The target is a RidA family protein from Actinomycetes.

Target sequence: MPEYIISEDLPEPAGPYSHVVRAGSMVWTAGFGPADPATGEIPDGIEAQTEATIDNVERALRAVSLGLGDVVKVTAHLQHLHEHFAPFNEVYARRFTGSRPVRTTVGSDLMNILVELDVVAAAPK

Starting nanobody, numbered sequentially along the chain: QVQLQESGGGLVQAGGSLRLSCAASGRTDSIGTMGWFRQAPGKEREFVAAIGWRRGRTYDADSVKGRFAISRDNAKNTVYLQMNSLKPEDTAVYYCAAHRPTGFRLTPNGYDYWGQGTQVTVSS

Modelled complex:
Amino acid sequence: MPEYIISEDLPEPAGPYSHVVRAGSMVWTAGFGPADPATGEIPDGIEAQTEATIDNVERALRAVSLGLGDVVKVTAHLQHLHEHFAPFNEVYARRFTGSRPVRTTVGSDLMNILVELDVVAAAPK
Amino acid sequence: QVQLQESGGGLVQAGGSLRLSCAASGRTDSIGTMGWFRQAPGKEREFVAAIGWRRGRTYDADSVKGRFAISRDNAKNTVYLQMNSLKPEDTAVYYCAAHRPTGFRLTPNGYDYWGQGTQVTVSS
Repeated sequence: MPEYIISEDLPEPAGPYSHVVRAGSMVWTAGFGPADPATGEIPDGIEAQTEATIDNVERALRAVSLGLGDVVKVTAHLQHLHEHFAPFNEVYARRFTGSRPVRTTVGSDLMNILVELDVVAAAPK
Repeated sequence: QVQLQESGGGLVQAGGSLRLSCAASGRTDSIGTMGWFRQAPGKEREFVAAIGWRRGRTYDADSVKGRFAISRDNAKNTVYLQMNSLKPEDTAVYYCAAHRPTGFRLTPNGYDYWGQGTQVTVSS
């Protein structure tokens, strides 16, 4: 049976979804943007927003005792794909070290943010 | 090992109120989240509300939002469910549950420890 999980460290979902779903050894997260979970503030610029977005993904993974090293797939949505791909990728490379998850990176129409990520992770045995 | 003991169930008329309590004992330092599920006859156990043990954040099922409030007393290792504006549809056995990780598990399979249940019956 899957586990449907709301992280204590993140704001309540803005709609009818969970932050995290675990089914067996596999974990899916919702899409997360760069808003600070305590204040709602969104930092300026793609580099800072990418850092904050990855921080929120980490917060979600902690609800299942996982970290970025357990991620096997990343889906990245960028508001300004052509302009922001390189600086996004620079921050991403500093944060996703070691194993290299598969990744899709696309341009998307986002609600007042520059970047949104969701991930799939695998629990170690 | 954690033991959970519910109390406060009973018979109440529609529109009334009850407060359920759940006292935790044993290795309570390992608890990350406590909450309540309910089971009506012939139905599966469903999530009602949960509270984070360290930070006190709460999460309520849509069906009870605005009517039920979960709270805690960490000094007594006790969680409360205040149930207001009760409806006949709230009739069920109410179970206290706990699990070690943080985060709110919305299905029963995410919880490690269970109480014996307390009956709540709401009459028309």

Every structure and every effect on binding described here comes from computation, and none has been measured.

## Mutant 1: G110→N

G110→N is predicted to bind far more weakly than the starting nanobody. The CDR3 glycine only grazes the target's E3, and with asparagine there the nanobody cannot be placed reliably on the target. Contacts therefore explain little, though the loop may need glycine's small size or backbone freedom. The starting design remains the current lead.

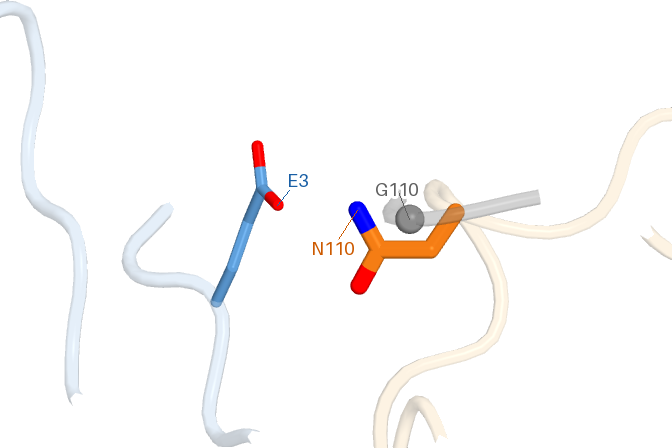
G110→N beside the target's E3, with the old side chain in gray, the new one in orange and target residues in blue. These views use one predicted model apiece and draw its polar contacts as dashes; the text follows the consensus of the predictions, so the two can differ.

## Mutant 2: G52→A/G110→L

The pair G52→A/G110→L is predicted to diminish binding sharply. G52, in CDR2, lies at the fringe of the target's E8, much as G110 does at E3. Again no trustworthy binding pose emerges. Both mutations add bulk where there was no side chain, but their effects cannot be separated, and neither is kept.

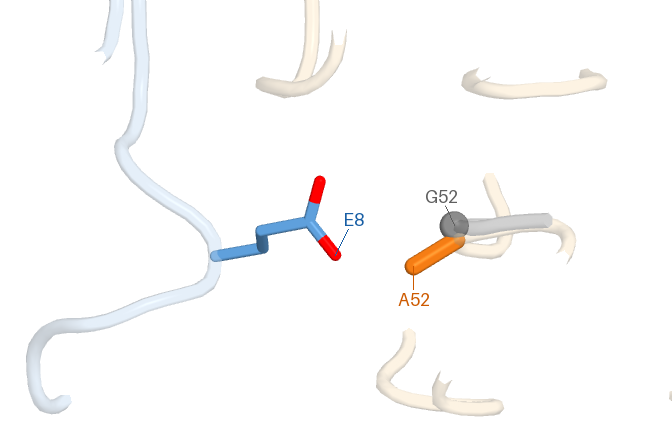
G52→A next to the target's E8.

## Mutant 3: G32→N

With G32→N, predicted binding is essentially unchanged. The CDR1 glycine brushes the target's E8, whereas asparagine makes no persistent contact. Elsewhere, the nanobody's N109 loses its hydrogen bond to the backbone of target P2, apparently at little cost. This peripheral position seems to tolerate a side chain without profiting from it, and the glycine stays.

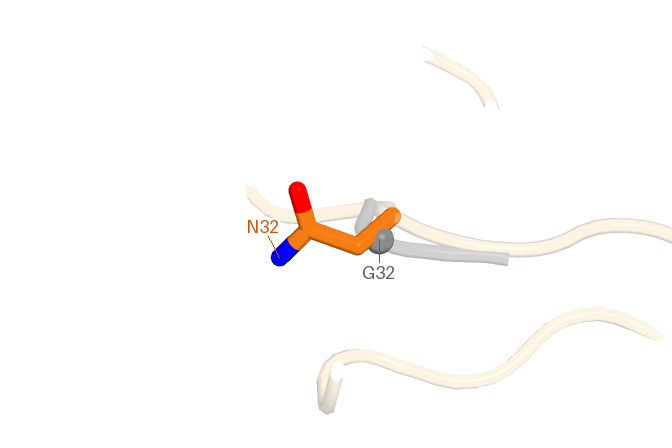
G32→N, with no target residue near enough to be drawn.

## Mutant 4: R55→K/F104→I

R55→K/F104→I is predicted to bind more tightly. In CDR2, lysine preserves the arginine's salt bridge to target D9, and now also rests against target E8 and hydrogen-bonds to it through its backbone. In CDR3, isoleucine keeps the main-chain hydrogen bond with target I6 but gives up the phenylalanine's packing against I6 and E8.

The surrounding CDR2 loop changes too. The backbones of R54, G56 and R57 all gain hydrogen bonds to E8, while R57 releases its bond to the E8 backbone. A run of backbone NH groups is a good way to cradle a carboxylate, and this probably outweighs the lost packing. Neither mutation can take the credit alone, and both enter the current lead.

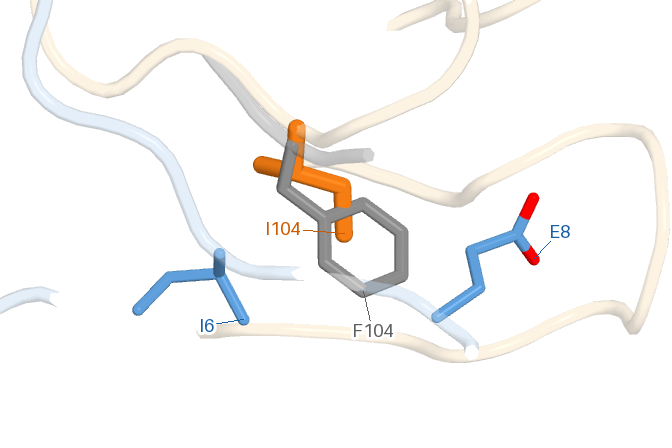
F104→I beside the target's I6 and E8.

## Mutant 5: K55→R/I104→Y

K55→R/I104→Y is predicted to destabilize the complex. The result resembles the starting interface: tyrosine lies against target I6 and E8, arginine bridges to D9, and the backbone hydrogen bonds from nanobody residues 54 to 57 to E8 disappear. An aromatic ring at 104 may keep E8 from settling into CDR2, although the change at 55 confounds that reading. The lead keeps K55 and I104.

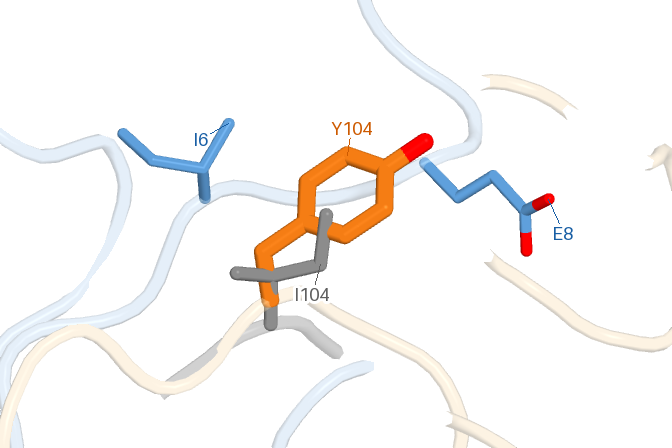
I104→Y with the target's I6 and E8.

## Mutant 6: K55→R/N109→G

The combination K55→R/N109→G is predicted to bind worse than the current lead. This time arginine reproduces the lysine's contacts with target E8 and D9, so it is compatible with the CDR2 cradle. In CDR3, glycine forfeits the asparagine's hydrogen bonds to the backbone of target M1 and P2, along with its packing against M1. The nanobody's R57 also slips away from target E12. Losing the hold on the N-terminus is a likely cause, though it is not isolated here, and both mutations are dropped.

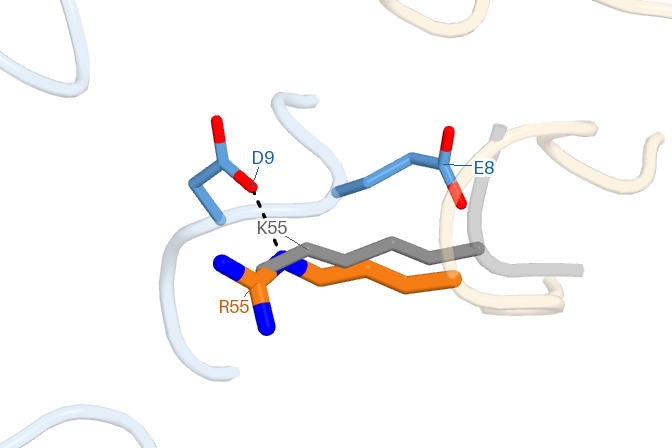
K55→R near the target's E8 and D9.

## Mutant 7: R57→P

R57→P is predicted to bind much more weakly. The CDR2 arginine hydrogen-bonds to target E8 through its backbone, reaches the main chain of L10, and lies against E8 and E12. Proline retains only the packing with E8, and the nanobody's R54 and K55 lose their backbone bonds to that residue as well. Proline has no NH to donate and restricts the backbone, so it probably distorts the cradle. It is not carried forward.

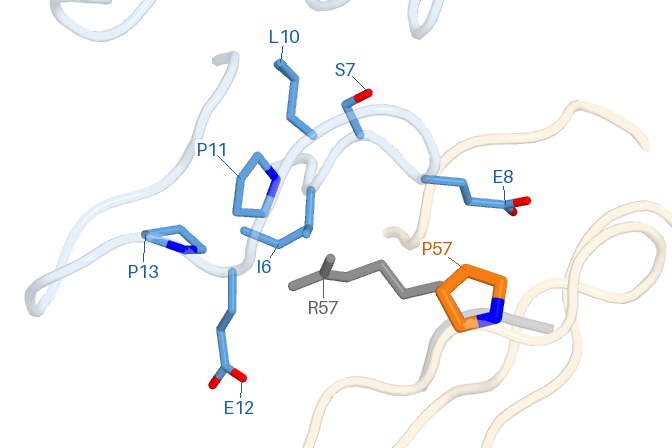
R57→P alongside the target segment from I6 to P13, including E8, L10 and E12.

## Mutant 8: T102→L

T102→L makes no appreciable difference to predicted binding. Threonine and leucine at this CDR3 position both merely skim the target's helical residues R62 and A63. The larger, more hydrophobic side chain apparently finds nothing to bury itself against, and the lead keeps its threonine.

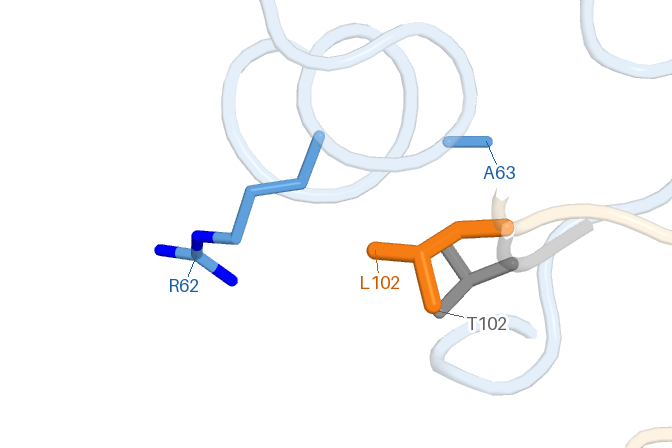
T102→L near the target's R62 and A63.

## Mutant 9: L106→S

L106→S is predicted to destabilize the complex severely. The CDR3 leucine pairs its main chain with target Y4 and sets its side chain against Y4 and I6, which lie on the same face of a strand. Serine preserves the main-chain hydrogen bond but is too short and polar to cover that surface. The backbone pairing thus seems insufficient without hydrophobic contact, and leucine stays.

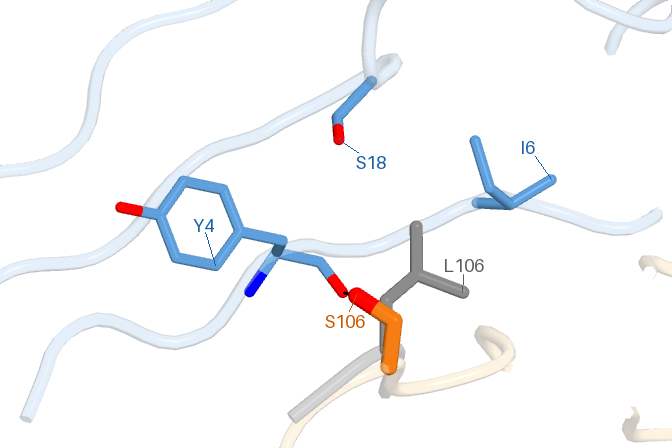
L106→S with the target's Y4, I6 and S18.

## Mutant 10: R57→V

R57→V is predicted to boost binding. Valine keeps the backbone hydrogen bond to target E8 and still sits against it, while the arginine's contacts with L10 and E12 are gone. Taken with the proline result, this suggests that the backbone NH matters more at 57 than a long, charged side chain. The contacts do not explain the gain itself, though a β-branched residue may steady the loop. V57 joins the current lead.

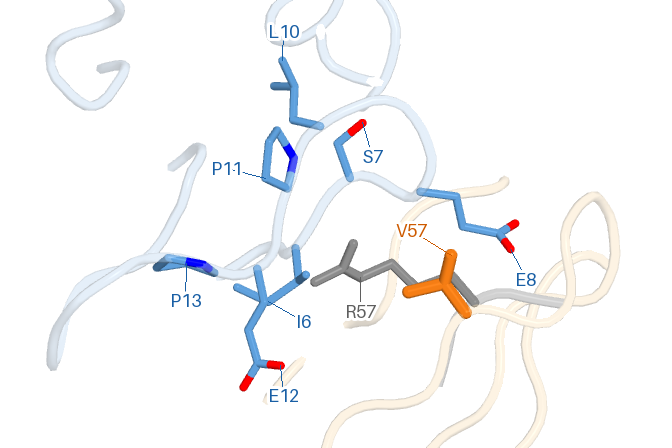
R57→V facing the target's E8, L10, E12 and their neighbors.

## Mutant 11: N109→M

The N109→M mutant is predicted to bind more weakly. Methionine lies against target M1 and E3, but it cannot reproduce the asparagine amide's hydrogen bonds to the backbone of M1 and P2. As with the earlier glycine, the exposed main chain of the target's N-terminus loses a polar partner, and extra packing does not appear to compensate. N109 is retained.

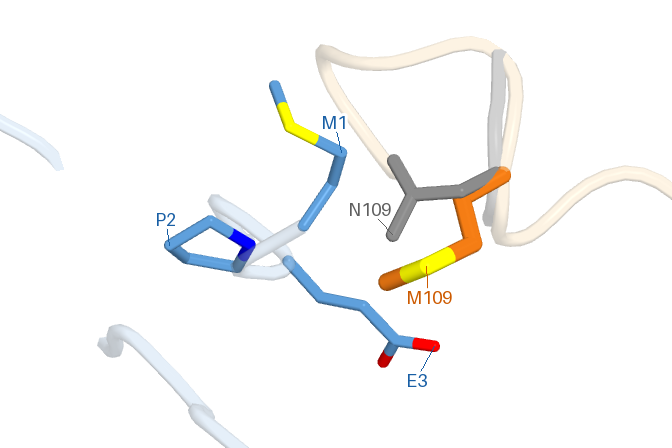
N109→M beside the target's M1, P2 and E3.

## Mutant 12: G52→R

G52→R is predicted to bind far worse. Where glycine hardly meets target E8, arginine presses against it and forms a salt bridge. In CDR3, T102 gains contact with target A63 and G103 gains a backbone bond to E8. In CDR2, however, R54 and K55 lose their backbone bonds to E8, and R54 loses a salt bridge to D9. The arginine probably intrudes on the space that lets the loop close around E8, so a complementary charge is not enough. The lead is unchanged.

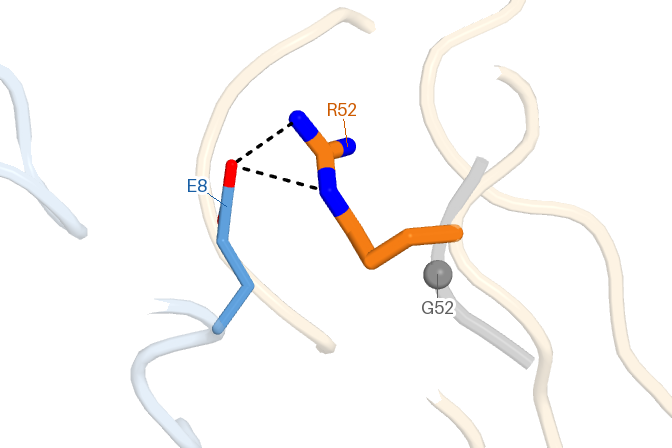
G52→R and the target's E8.

## Mutant 13: T33→A

T33→A is predicted to stabilize the complex. Neither threonine nor alanine at this CDR1 position makes lasting contact with the target, so the contacts offer no explanation. A smaller side chain might let the neighboring loops settle more comfortably, but that is conjecture. A33 becomes part of the current lead.

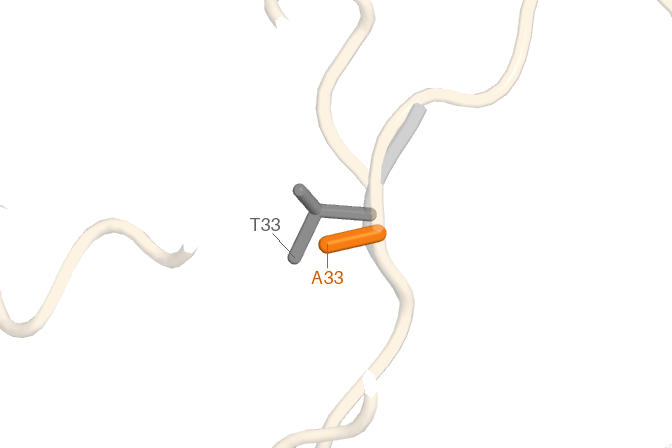
T33→A, where no target residue lies close enough to be shown.

## Mutant 14: G52→R

Introduced into the lead that now carries A33, G52→R is again predicted to diminish binding greatly. Arginine forms the same salt bridge with target E8, and the nanobody's T102 gains hydrogen bonds to the backbone of target R62 and A63. Once more, R54 and K55 lose their backbone hold on E8, and R54 parts from D9. Trimming residue 33 does not appear to make room for the arginine, and G52 stays.

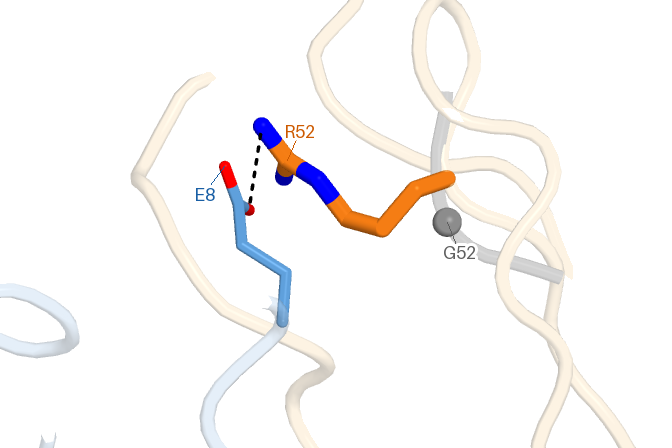
G52→R in the A33 background, with the target's E8.

## Mutant 15: G52→F/G103→V

G52→F/G103→V is predicted to bind much worse. Both glycines touch the target only lightly, whereas phenylalanine spreads over target I6, S7 and E8, and the CDR3 valine meets I5 and A63. Meanwhile, the nanobody's R54 and G56 lose their backbone bonds to E8, and K55 loses its salt bridge to D9. The resemblance to the arginine mutants points to bulk at 52, although valine's share is unknown. Neither mutation is adopted.

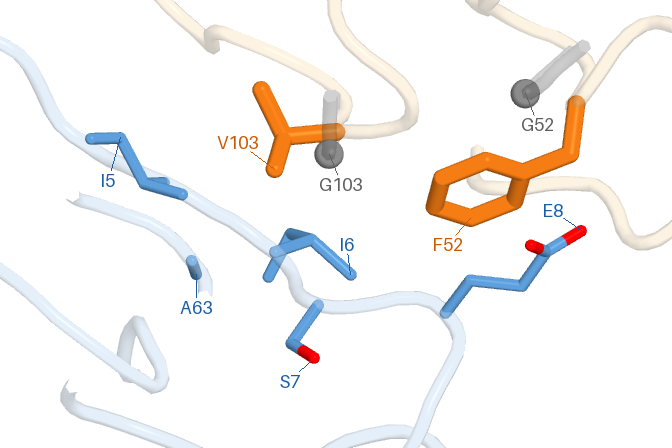
G52→F and G103→V among the target's I5, I6, S7, E8 and A63.

## Mutant 16: R105→G

For R105→G, the prediction is weaker binding. This CDR3 arginine forms a salt bridge with target E3, lies along I5 and hydrogen-bonds to the backbone of A63, linking the strand to the nearby helix. Glycine manages only a glancing contact with Y4. The nanobody's T102 picks up backbone partners at target R62 and A63, and I104 meets E8, but these seem not to replace the arginine, which is kept.

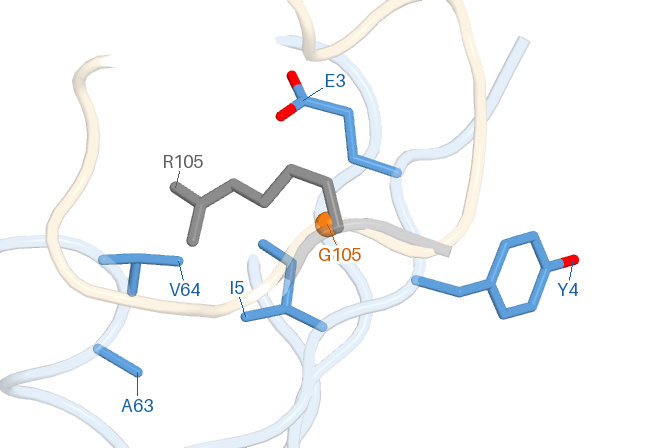
R105→G near the target's E3, Y4, I5, A63 and V64.

## Mutant 17: R105→K/G110→N

R105→K/G110→N is predicted to destabilize the complex substantially. Lysine maintains the salt bridge to target E3 and the contact with I5, but misses the A63 backbone. The new asparagine sits against E3, and its neighbor N109 loses its hydrogen bonds to target M1 and P2. Since G110→N alone was strongly unfavorable in the starting design, it is the likelier cause, perhaps by shifting this end of CDR3. Lysine's own effect is unresolved, and both are discarded.

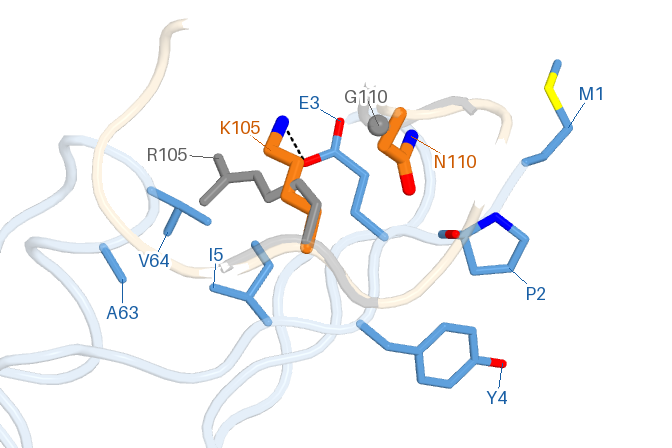
R105→K and G110→N with the target's M1 to I5, A63 and V64.

## Mutant 18: R54→I

R54→I is predicted to bind worse. The CDR2 arginine offers a backbone hydrogen bond to target E8 and a salt bridge to D9. Isoleucine loses both and only brushes E8. A branched hydrophobic side chain seems poorly suited to this acidic loop, and R54 remains.

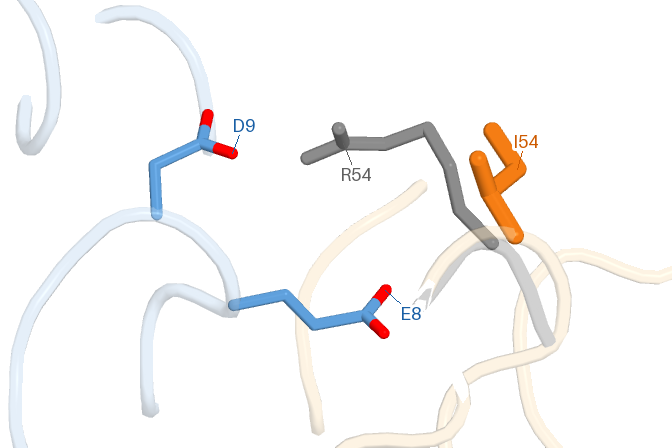
R54→I beside the target's E8 and D9.

## The final design

The best design is the lead from mutant 13, which carries T33→A/R55→K/R57→V/F104→I. It is predicted to bind far more tightly than the starting nanobody, and its interface is modelled with confidence.

Final sequence: QVQLQESGGGLVQAGGSLRLSCAASGRTDSIGAMGWFRQAPGKEREFVAAIGWRKGVTYDADSVKGRFAISRDNAKNTVYLQMNSLKPEDTAVYYCAAHRPTGIRLTPNGYDYWGQGTQVTVSS

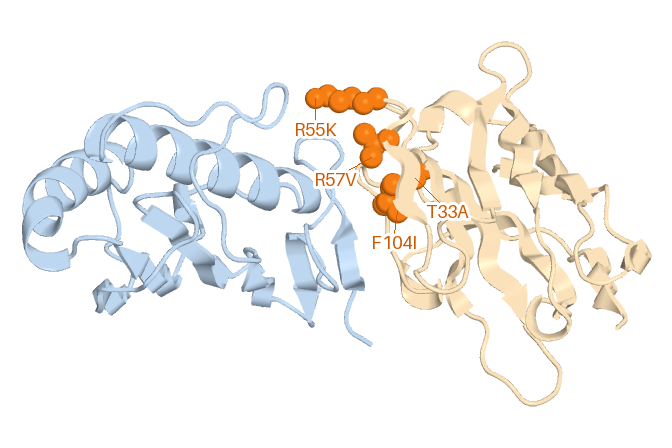
The whole final complex, with the target in pale blue, the nanobody in pale orange and the side chains that differ from the start as orange spheres.

## What the predictions favor

The predictions favor a binder that follows the target's N-terminal strand and encloses the acidic loop after it. Along the strand, CDR3 residues 104 and 106 pair their main chains with target I6 and Y4. Position 106 wants a hydrophobic side chain such as leucine to cover those residues, with T107 also resting against Y4. Arginine at 105 reaches target E3, I5 and A63 together, and asparagine at 109 satisfies the backbone of M1 and P2. Isoleucine at 104 features in the best design, though it was never tested in isolation.

At the acidic loop, the favored arrangement has the backbone of CDR2 residues 54 to 57 cradling target E8, with basic side chains at 54 and 55 paired to D9. Position 57 does well with a compact valine that keeps its backbone NH. Nearby, the nanobody's Y59 lies against target I6 and E12, and framework K65 forms a salt bridge with E12, although neither was mutated. Alanine is preferred to threonine at 33, for reasons the contacts do not reveal.

The changes to avoid are proline at 57, a small polar residue at 106, loss of the basic side chain at 54 or 105, and loss of the amide at 109. Above all, the predictions favor leaving glycine at 52 and 110. These residues hardly touch the target, yet every mutant that replaces either is predicted to bind far more weakly, even when the new side chain adds contacts of its own.